# Side-chain swaps in a minibinder against the acetolactate synthase small subunit

The target was the small subunit of bacterial acetolactate synthase.

Target sequence: MKRIYSVLVENRSGVLCKVAGLFSRRCFNIDSLAVGETDDREVSRMTIVSSGDERTIEQIEKQLNKKLDVIKVKTFDEISSISRELLLMKVKYNKSNRRDIMENCEIMNAQIVDMSKHTMLIQMCDTPERIQLLISMFKSVSIVEVARTGTLALPKCSETD

Starting binder sequence: GIVIFIWKFEVGEQTVDVSFTGRDKKDFDKYKELVEHIAKVTAERLGGDDVKITFSMIEGLNN

Predicted structure:
């Protein structure tokens, strides 16, 4: 079972280490971790995607809520949230596949943001699921490198009103 | 603008993507210790010394 943790913390490296350490000790299936400042420079949000059973999820939530440096913890699933991930993917192309690559980018609403005689750099900002779909569509193409931010997510407006 | 620091940790078939968003390149030092800690723990849990770590930095993201 995949779960999203949104953790508001004081913006200090020691606090970030404590929270990351909790996940490392109790959950080995961390899929991604994204960290950034909120509108308050003293507060950061950590978005953690992890897999585990319902008991493990409740355990992590309880332990996070006990930490003095953790301001707020929310957990949600993919249905109750809006999620995004940024992908940068560089591929090698040739005359025989250039058009197919460009068409697939158009279909997926991905953008070609840089190009040489031999490579393209492709950008996509979308759900993690569509990011994975794009990557799988390019399995037959020579992928040079991939950079993924991991998941950033917030609850839907209907969930917090 | 915005600067995004990205690490990919690979051990066998498993991948963990870690990103930190900062205001400028100077924020890298702020997160360096945390990343080194995550890398050490990941290596110990997933495959000892065989963790492949890839770093990327993205600048000037527009809208």
């Amino acid at each position: 079972m995949k779960r999203i943790y949104s953790v508001l913390v004081e913006n200090r490296s020691g606090v970030l280490c404590k929270v990351a350490g909790l996940f490392s000790r109790r959950c080995f299936n961390i899929d991604s971790l994204a960290v950034g400042e909120t509108d308050d420079r003293e507060v950061s949000r950590m978005t953690i995607v992890s897999s585990g059973d319902e008991r493990t999820i409740e355990q992590i939530e309880k332990q996070l809520n006990k930490k003095l440096d953790v301001i707020k913890v929310k957990t949600f699933d993919e249905i109750s949230s809006i999620s995004r991930e940024l992908l940068l993917m560089k591929v090698k192309y040739n005359k025989s596949n250039r058009r197919d690559i460009m068409e697939n980018c158009e279909i997926m609403n991905a953008q070609i943001v840089d190009m040489s005689k031999h490579t393209m750099l492709i950008q996509m900002c979308d759900t993690p699921e569509r990011i994975q779909l794009l990557i799988s569509m390019f399995k037959s193409v020579s992928i040079v490198e991939v950079a993924r931010t991991g998941t950033l997510a917030l609850p839907k407006c209907s969930e917090t009103d | 603008g915005i600067v995004i620091f990205i690490w990919k940790f690979e051990v066998g078939e498993q991948t963990v993507d870690v990103s930190f968003t900062g205001r400028d390149k100077k924020d890298f030092d702020k997160y360096k210790e945390l990343v080194e800690h995550i890398a050490k723990v990941t290596a110990e849990r997933l495959g000892g010394d065989d963790v492949k770590i890839t770093f990327s930095m993205i600048e000037g993201l527009n809208n």

All structures and effects on binding below were computed, not measured.

## The helix and neighbouring strands

The first trial was L34V, at a binder helix position that rested against L16 and C17 of a target helix. The swap improved predicted binding and became the running best. Valine kept both partners, while farther along the helix, binder V41 reached target R25 and binder R45 hydrogen-bonded to the backbone of target C27. Binder K30 and Y31 lost contacts, so the smaller side chain may have let the helix settle differently.

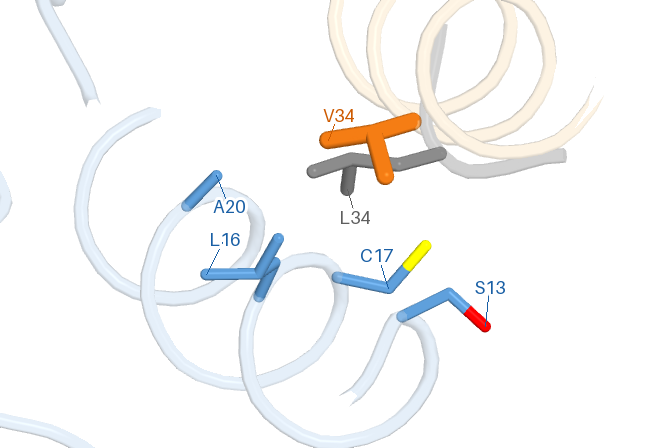
L34V beside target S13, L16, C17 and A20, with the old side chain gray, the new one orange and target residues blue. Only one of the repeated predictions is pictured each time, with dashes for its possible hydrogen bonds; some don't hold up in repeat predictions, and the text doesn't count them.

Trial 2 combined D27N in the helix with S56N in the third strand. D27 had no steady partner, and S56 grazed target A147. The pair was predicted to outperform the running best and was carried forward. N27 hydrogen-bonded to target E37, N56 lay against target A147, and binder T21 and R23 gained bonds to the target backbone. Removing an acid near E37 plausibly helped, though this trial could not separate the swaps.

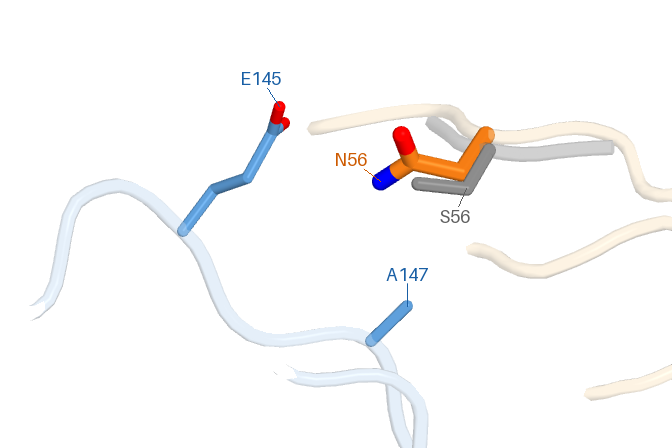
S56N beside target E145 and A147.

Trial 3 tried V16Y in the second strand, where valine sat against target I30. The modelled complex was likely far looser than with the running best. Tyrosine still touched I30, and the contacts did not explain the drop. A ring may simply have been too bulky there.

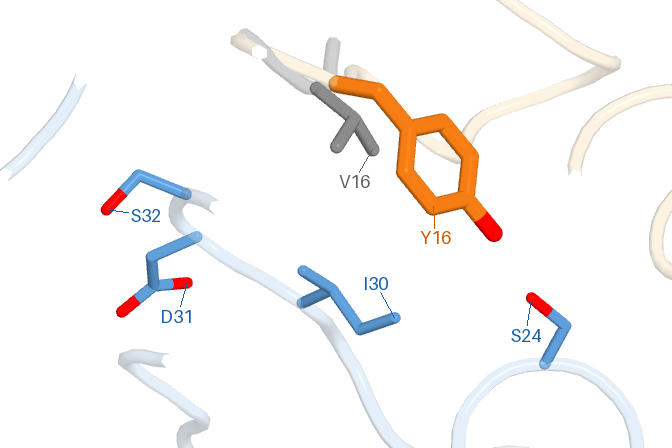
V16Y beside target S24, I30, D31 and S32.

## Around target E37

Trial 4 was G22T, at the end of the second strand, where glycine only brushed target E37. With threonine in place, predicted binding was stronger, and the swap joined the running best. T22 hydrogen-bonded to E37, as did the backbone of binder R23, and binder Q14 bonded to the backbone of target F28. Threonine offers a hydroxyl and favors strand geometry, so it may also have steadied a flexible spot.

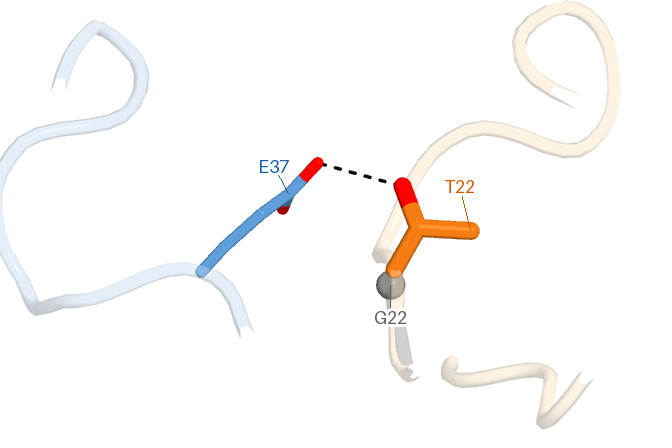
G22T beside target E37.

Trial 5 paired F20V with R23H. F20 leaned on target V35, while the loop residue R23 formed a salt bridge with target E37, bonded to the backbone of target T38 and lay against target R41. Predicted affinity was lost as a result. V20 still met V35, and H23 hydrogen-bonded to E37, but the salt bridge and the T38 bond were gone. Either the lost charge or the smaller hydrophobic surface could have been responsible.

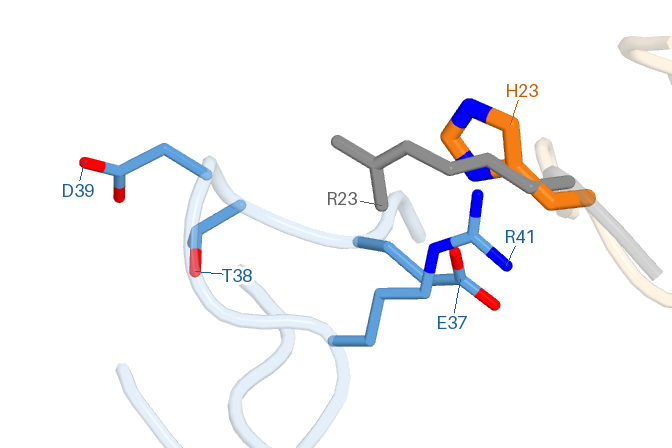
R23H beside target E37, T38, D39 and R41.

Trial 6, N27H, replaced the asparagine that hydrogen-bonded to target E37. It had essentially no effect on predicted binding, and N27 stayed. Histidine only skimmed target N11 and E37, which suggested that the hydrogen bond from this position was worth little.

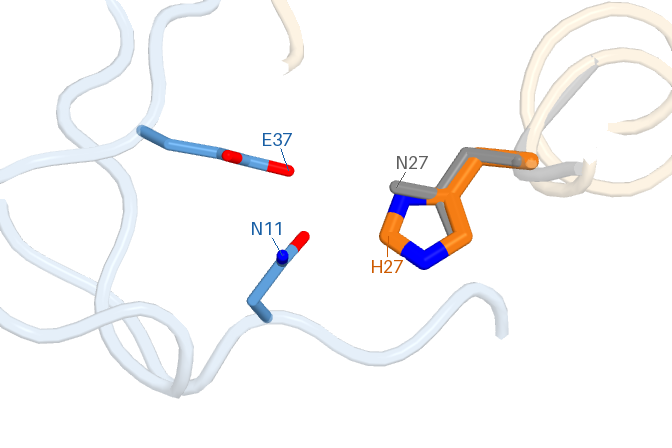
N27H beside target N11 and E37.

## Along the target helix and beside the sheet

Trial 7 combined I6A and R45N. In the first strand, I6 touched target A147 and T149. From the helix, R45 lay along target R25 and hydrogen-bonded to the backbone of target S24, C27 and F28. This variant underperformed the running best in the predictions. A6 hardly reached target R148, and N45 kept only the S24 bond. Both swaps shortened a contacting side chain, so either could have caused the loss.

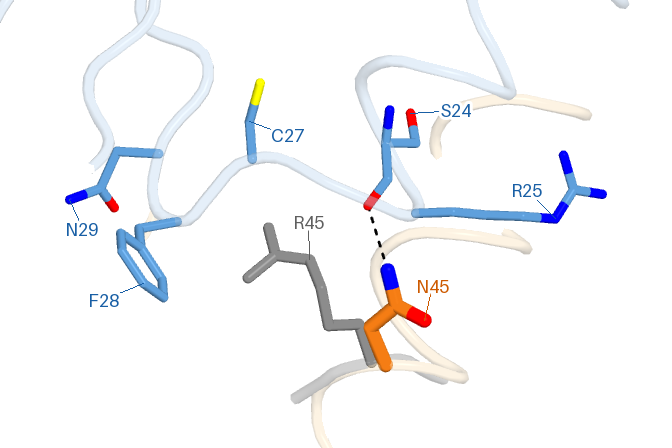
R45N beside target S24, R25, C27, F28 and N29.

Trial 8 was K30Y, at a helix lysine that hydrogen-bonded to target N11 and touched target S13. The modelled complex was likely no tighter or looser, so lysine remained. Tyrosine lay against target G14 and L16 and bonded to their backbone, and binder F20 also reached L16. One set of contacts had apparently been traded for another of similar value.

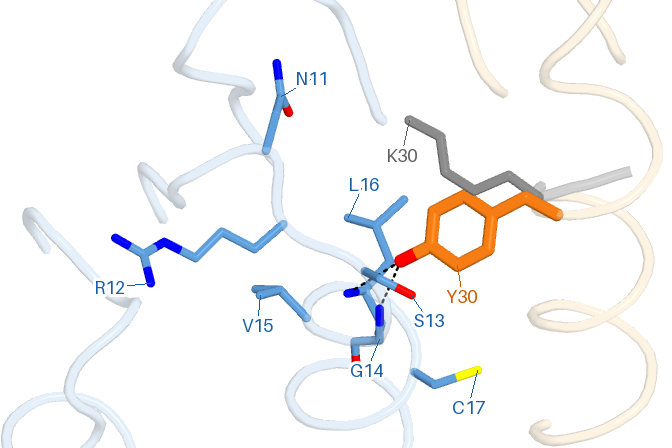
K30Y beside the target stretch from N11 to C17.

Trial 9, F20W, enlarged the ring resting on target V35. With it in place, predicted binding was much weaker than for the running best. Tryptophan reached target L16 as well as V35, but binder Q14 lost target F28 and N29, and binder K30 lost a bond to target N11. The larger ring may have nudged the partners out of alignment, so an extra local contact was a poor guide to the whole interface.

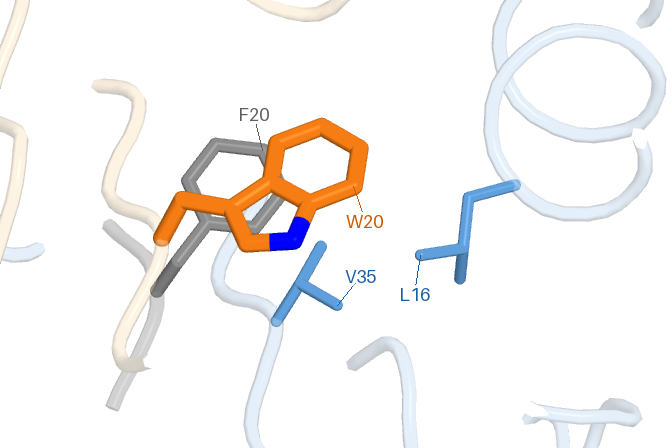
F20W beside target L16 and V35.

Trial 10 made the helix swaps V34M and R45K. V34 sat against target L16 and C17, and R45 held the backbone of target S24, C27 and F28. Together they cost predicted affinity. M34 kept the same partners, but binder Y31 and H37 lost their hold on that patch, and K45 no longer reached target F28 or R25. Methionine may have crowded the helices, and lysine cannot spread hydrogen bonds as widely as arginine, but neither effect was isolated.

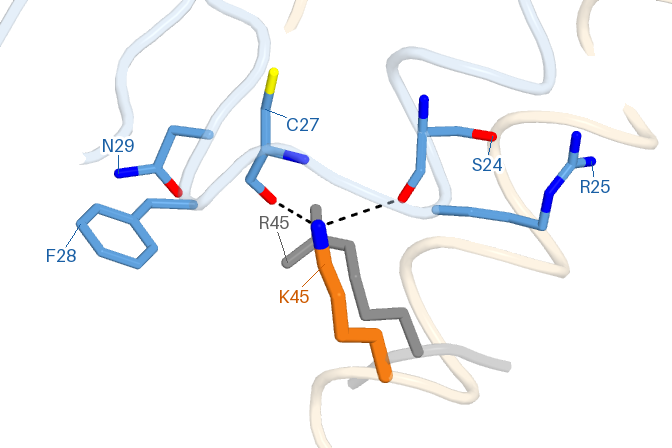
R45K beside target S24, R25, C27, F28 and N29.

## The outer strands and a loop

Trial 11, N56S, restored the starting serine where asparagine rested on target A147. The swap left predicted binding about the same, and N56 was retained. Serine made only glancing contact with A147, while binder Q14 gained a hydrogen bond to target N29. This pointed to D27N as the useful part of trial 2. Since histidine also served at position 27, the benefit probably came from removing the negative charge.

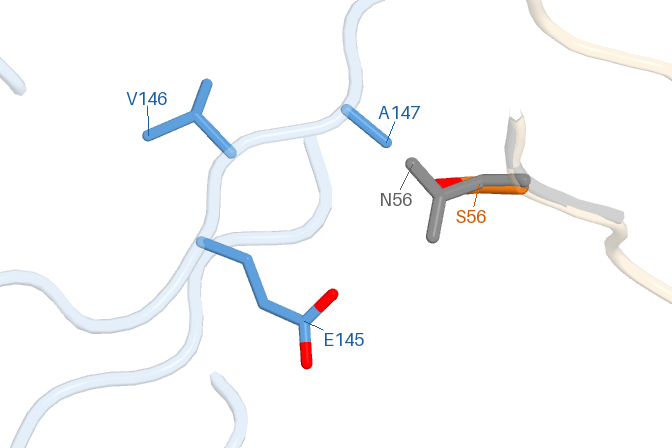
N56S beside target E145, V146 and A147.

Trial 12 combined F9V in the first strand with G48T in a loop, neither position having a steady target partner. The pair was predicted to outperform the running best, and both swaps were kept. Neither new residue made steady contact either, and binder K30 lost a bond to target N11, so the contacts offered no explanation. An effect on the binder's own fold was possible.

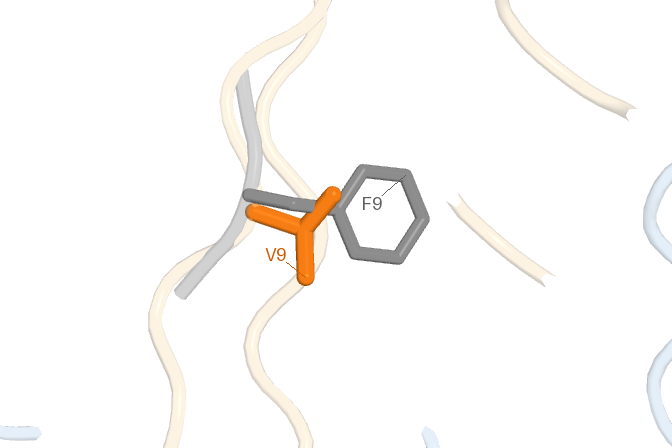
F9V, with no target residue close enough to be drawn.

## The helix face and the pairing strand

Trial 13 was T42L, at a helix threonine that lightly touched target S24. The modelled complex was likely far looser than with the running best. The variant could not be placed reliably on the target, so its contacts were unknown. Leucine may have needed more room than this position offered, but that remained a guess.

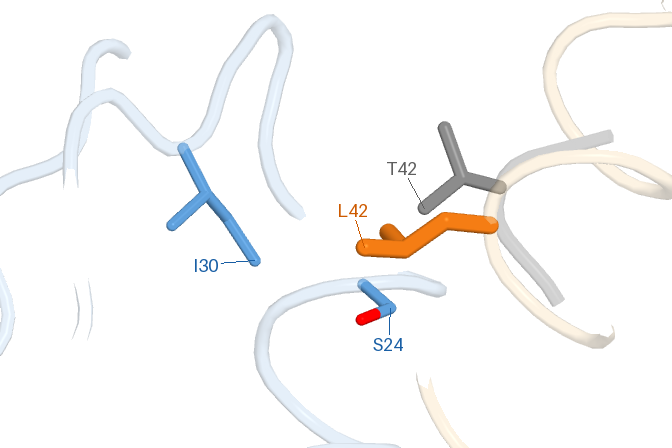
T42L laid onto the earlier design's pose, beside target S24 and I30.

Trial 14 paired R23Y with Y31N. At this stage R23 bonded to target E37 through its own backbone, and Y31 in the helix rested on target L16. With both swaps in place, binding was expected to be weaker. Y23 scarcely met E37, and N31 had no lasting target contact. Losing the polar link, the aromatic cover over L16, or both could have accounted for it.

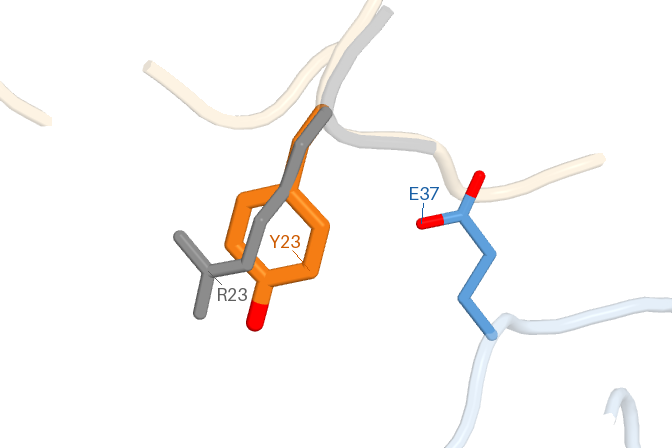
R23Y beside target E37.

Trial 15 combined T15V and K30N. T15 in the second strand grazed target I30 and D31, and binder K30 by then had no steady partner. Predicted affinity was neither gained nor lost, and the running best stood. V15 remained at the fringe, and N30 touched target S13. Both positions seemed to bear little of the load.

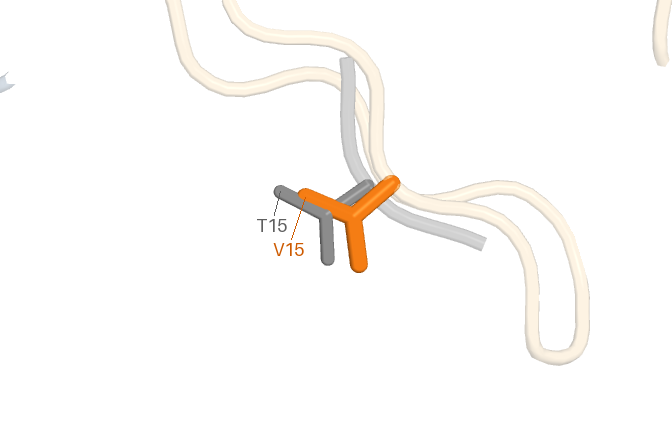
T15V, with no target residue close enough to be drawn.

Trial 16 made V16F and S19V in the second strand. V16 touched target I30, while S19 paired with the backbone of target L33 and V35 and bonded through its hydroxyl to the backbone of target T149. A great deal of predicted affinity was lost. F16 still met I30, and V19 kept the backbone pairing but lacked the hydroxyl bond. Binder D17 and R45 also lost their bonds to the backbone of target D31 and F28, respectively. Given V16Y, the ring was the likelier culprit, though S19V may have contributed.

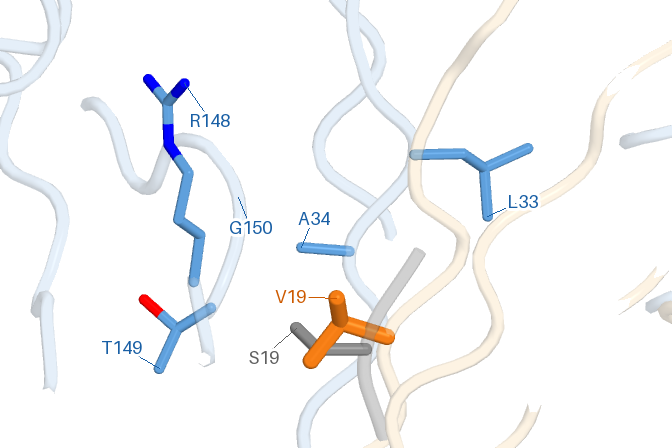
S19V beside target L33, A34, R148, T149 and G150.

## The interface as a whole

The best design in the series came from trial 12 and carried F9V, G22T, D27N, L34V, G48T and S56N. Its predicted binding was far better than that of the start, and its interface was modelled with confidence.

Final binder sequence: GIVIFIWKVEVGEQTVDVSFTTRDKKNFDKYKEVVEHIAKVTAERLGTDDVKITFNMIEGLNN

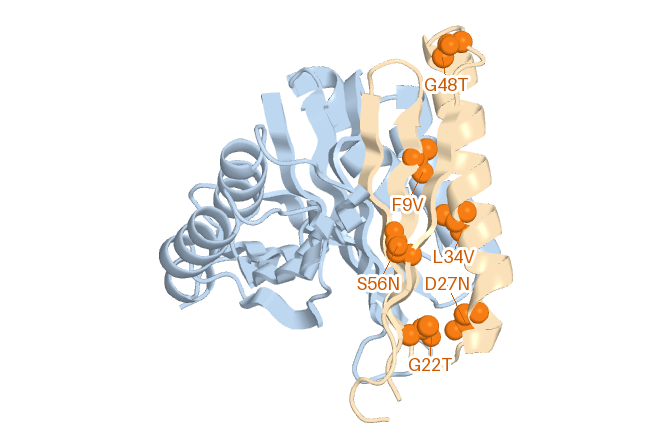
The whole final complex, with the target pale blue, the binder pale orange and side chains that differ from the start as orange spheres.

The predictions favored a binder strand whose residues 17, 19 and 21 paired with the backbone of target D31, L33, V35 and E37. Between and beside those residues, they favored hydrophobic side chains of the proper size: V16 against target I30, and F20 against target V35, with the untested V18 against target L33. Near target E37, they preferred threonine at binder position 22 and, by inference, an uncharged residue at 27.

On the binder helix, compact V34 suited target L16 and C17, and the long R45 reached the backbone at the end of the target helix. Binder I6, R23, Y31 and R45 all looked worth keeping, although each was changed only alongside another swap. Positions 15, 30 and 56 tolerated the alternatives tried.

What the predictions disfavored most was added bulk at particular sites: an aromatic ring at binder position 16, tryptophan at 20 and leucine at 42.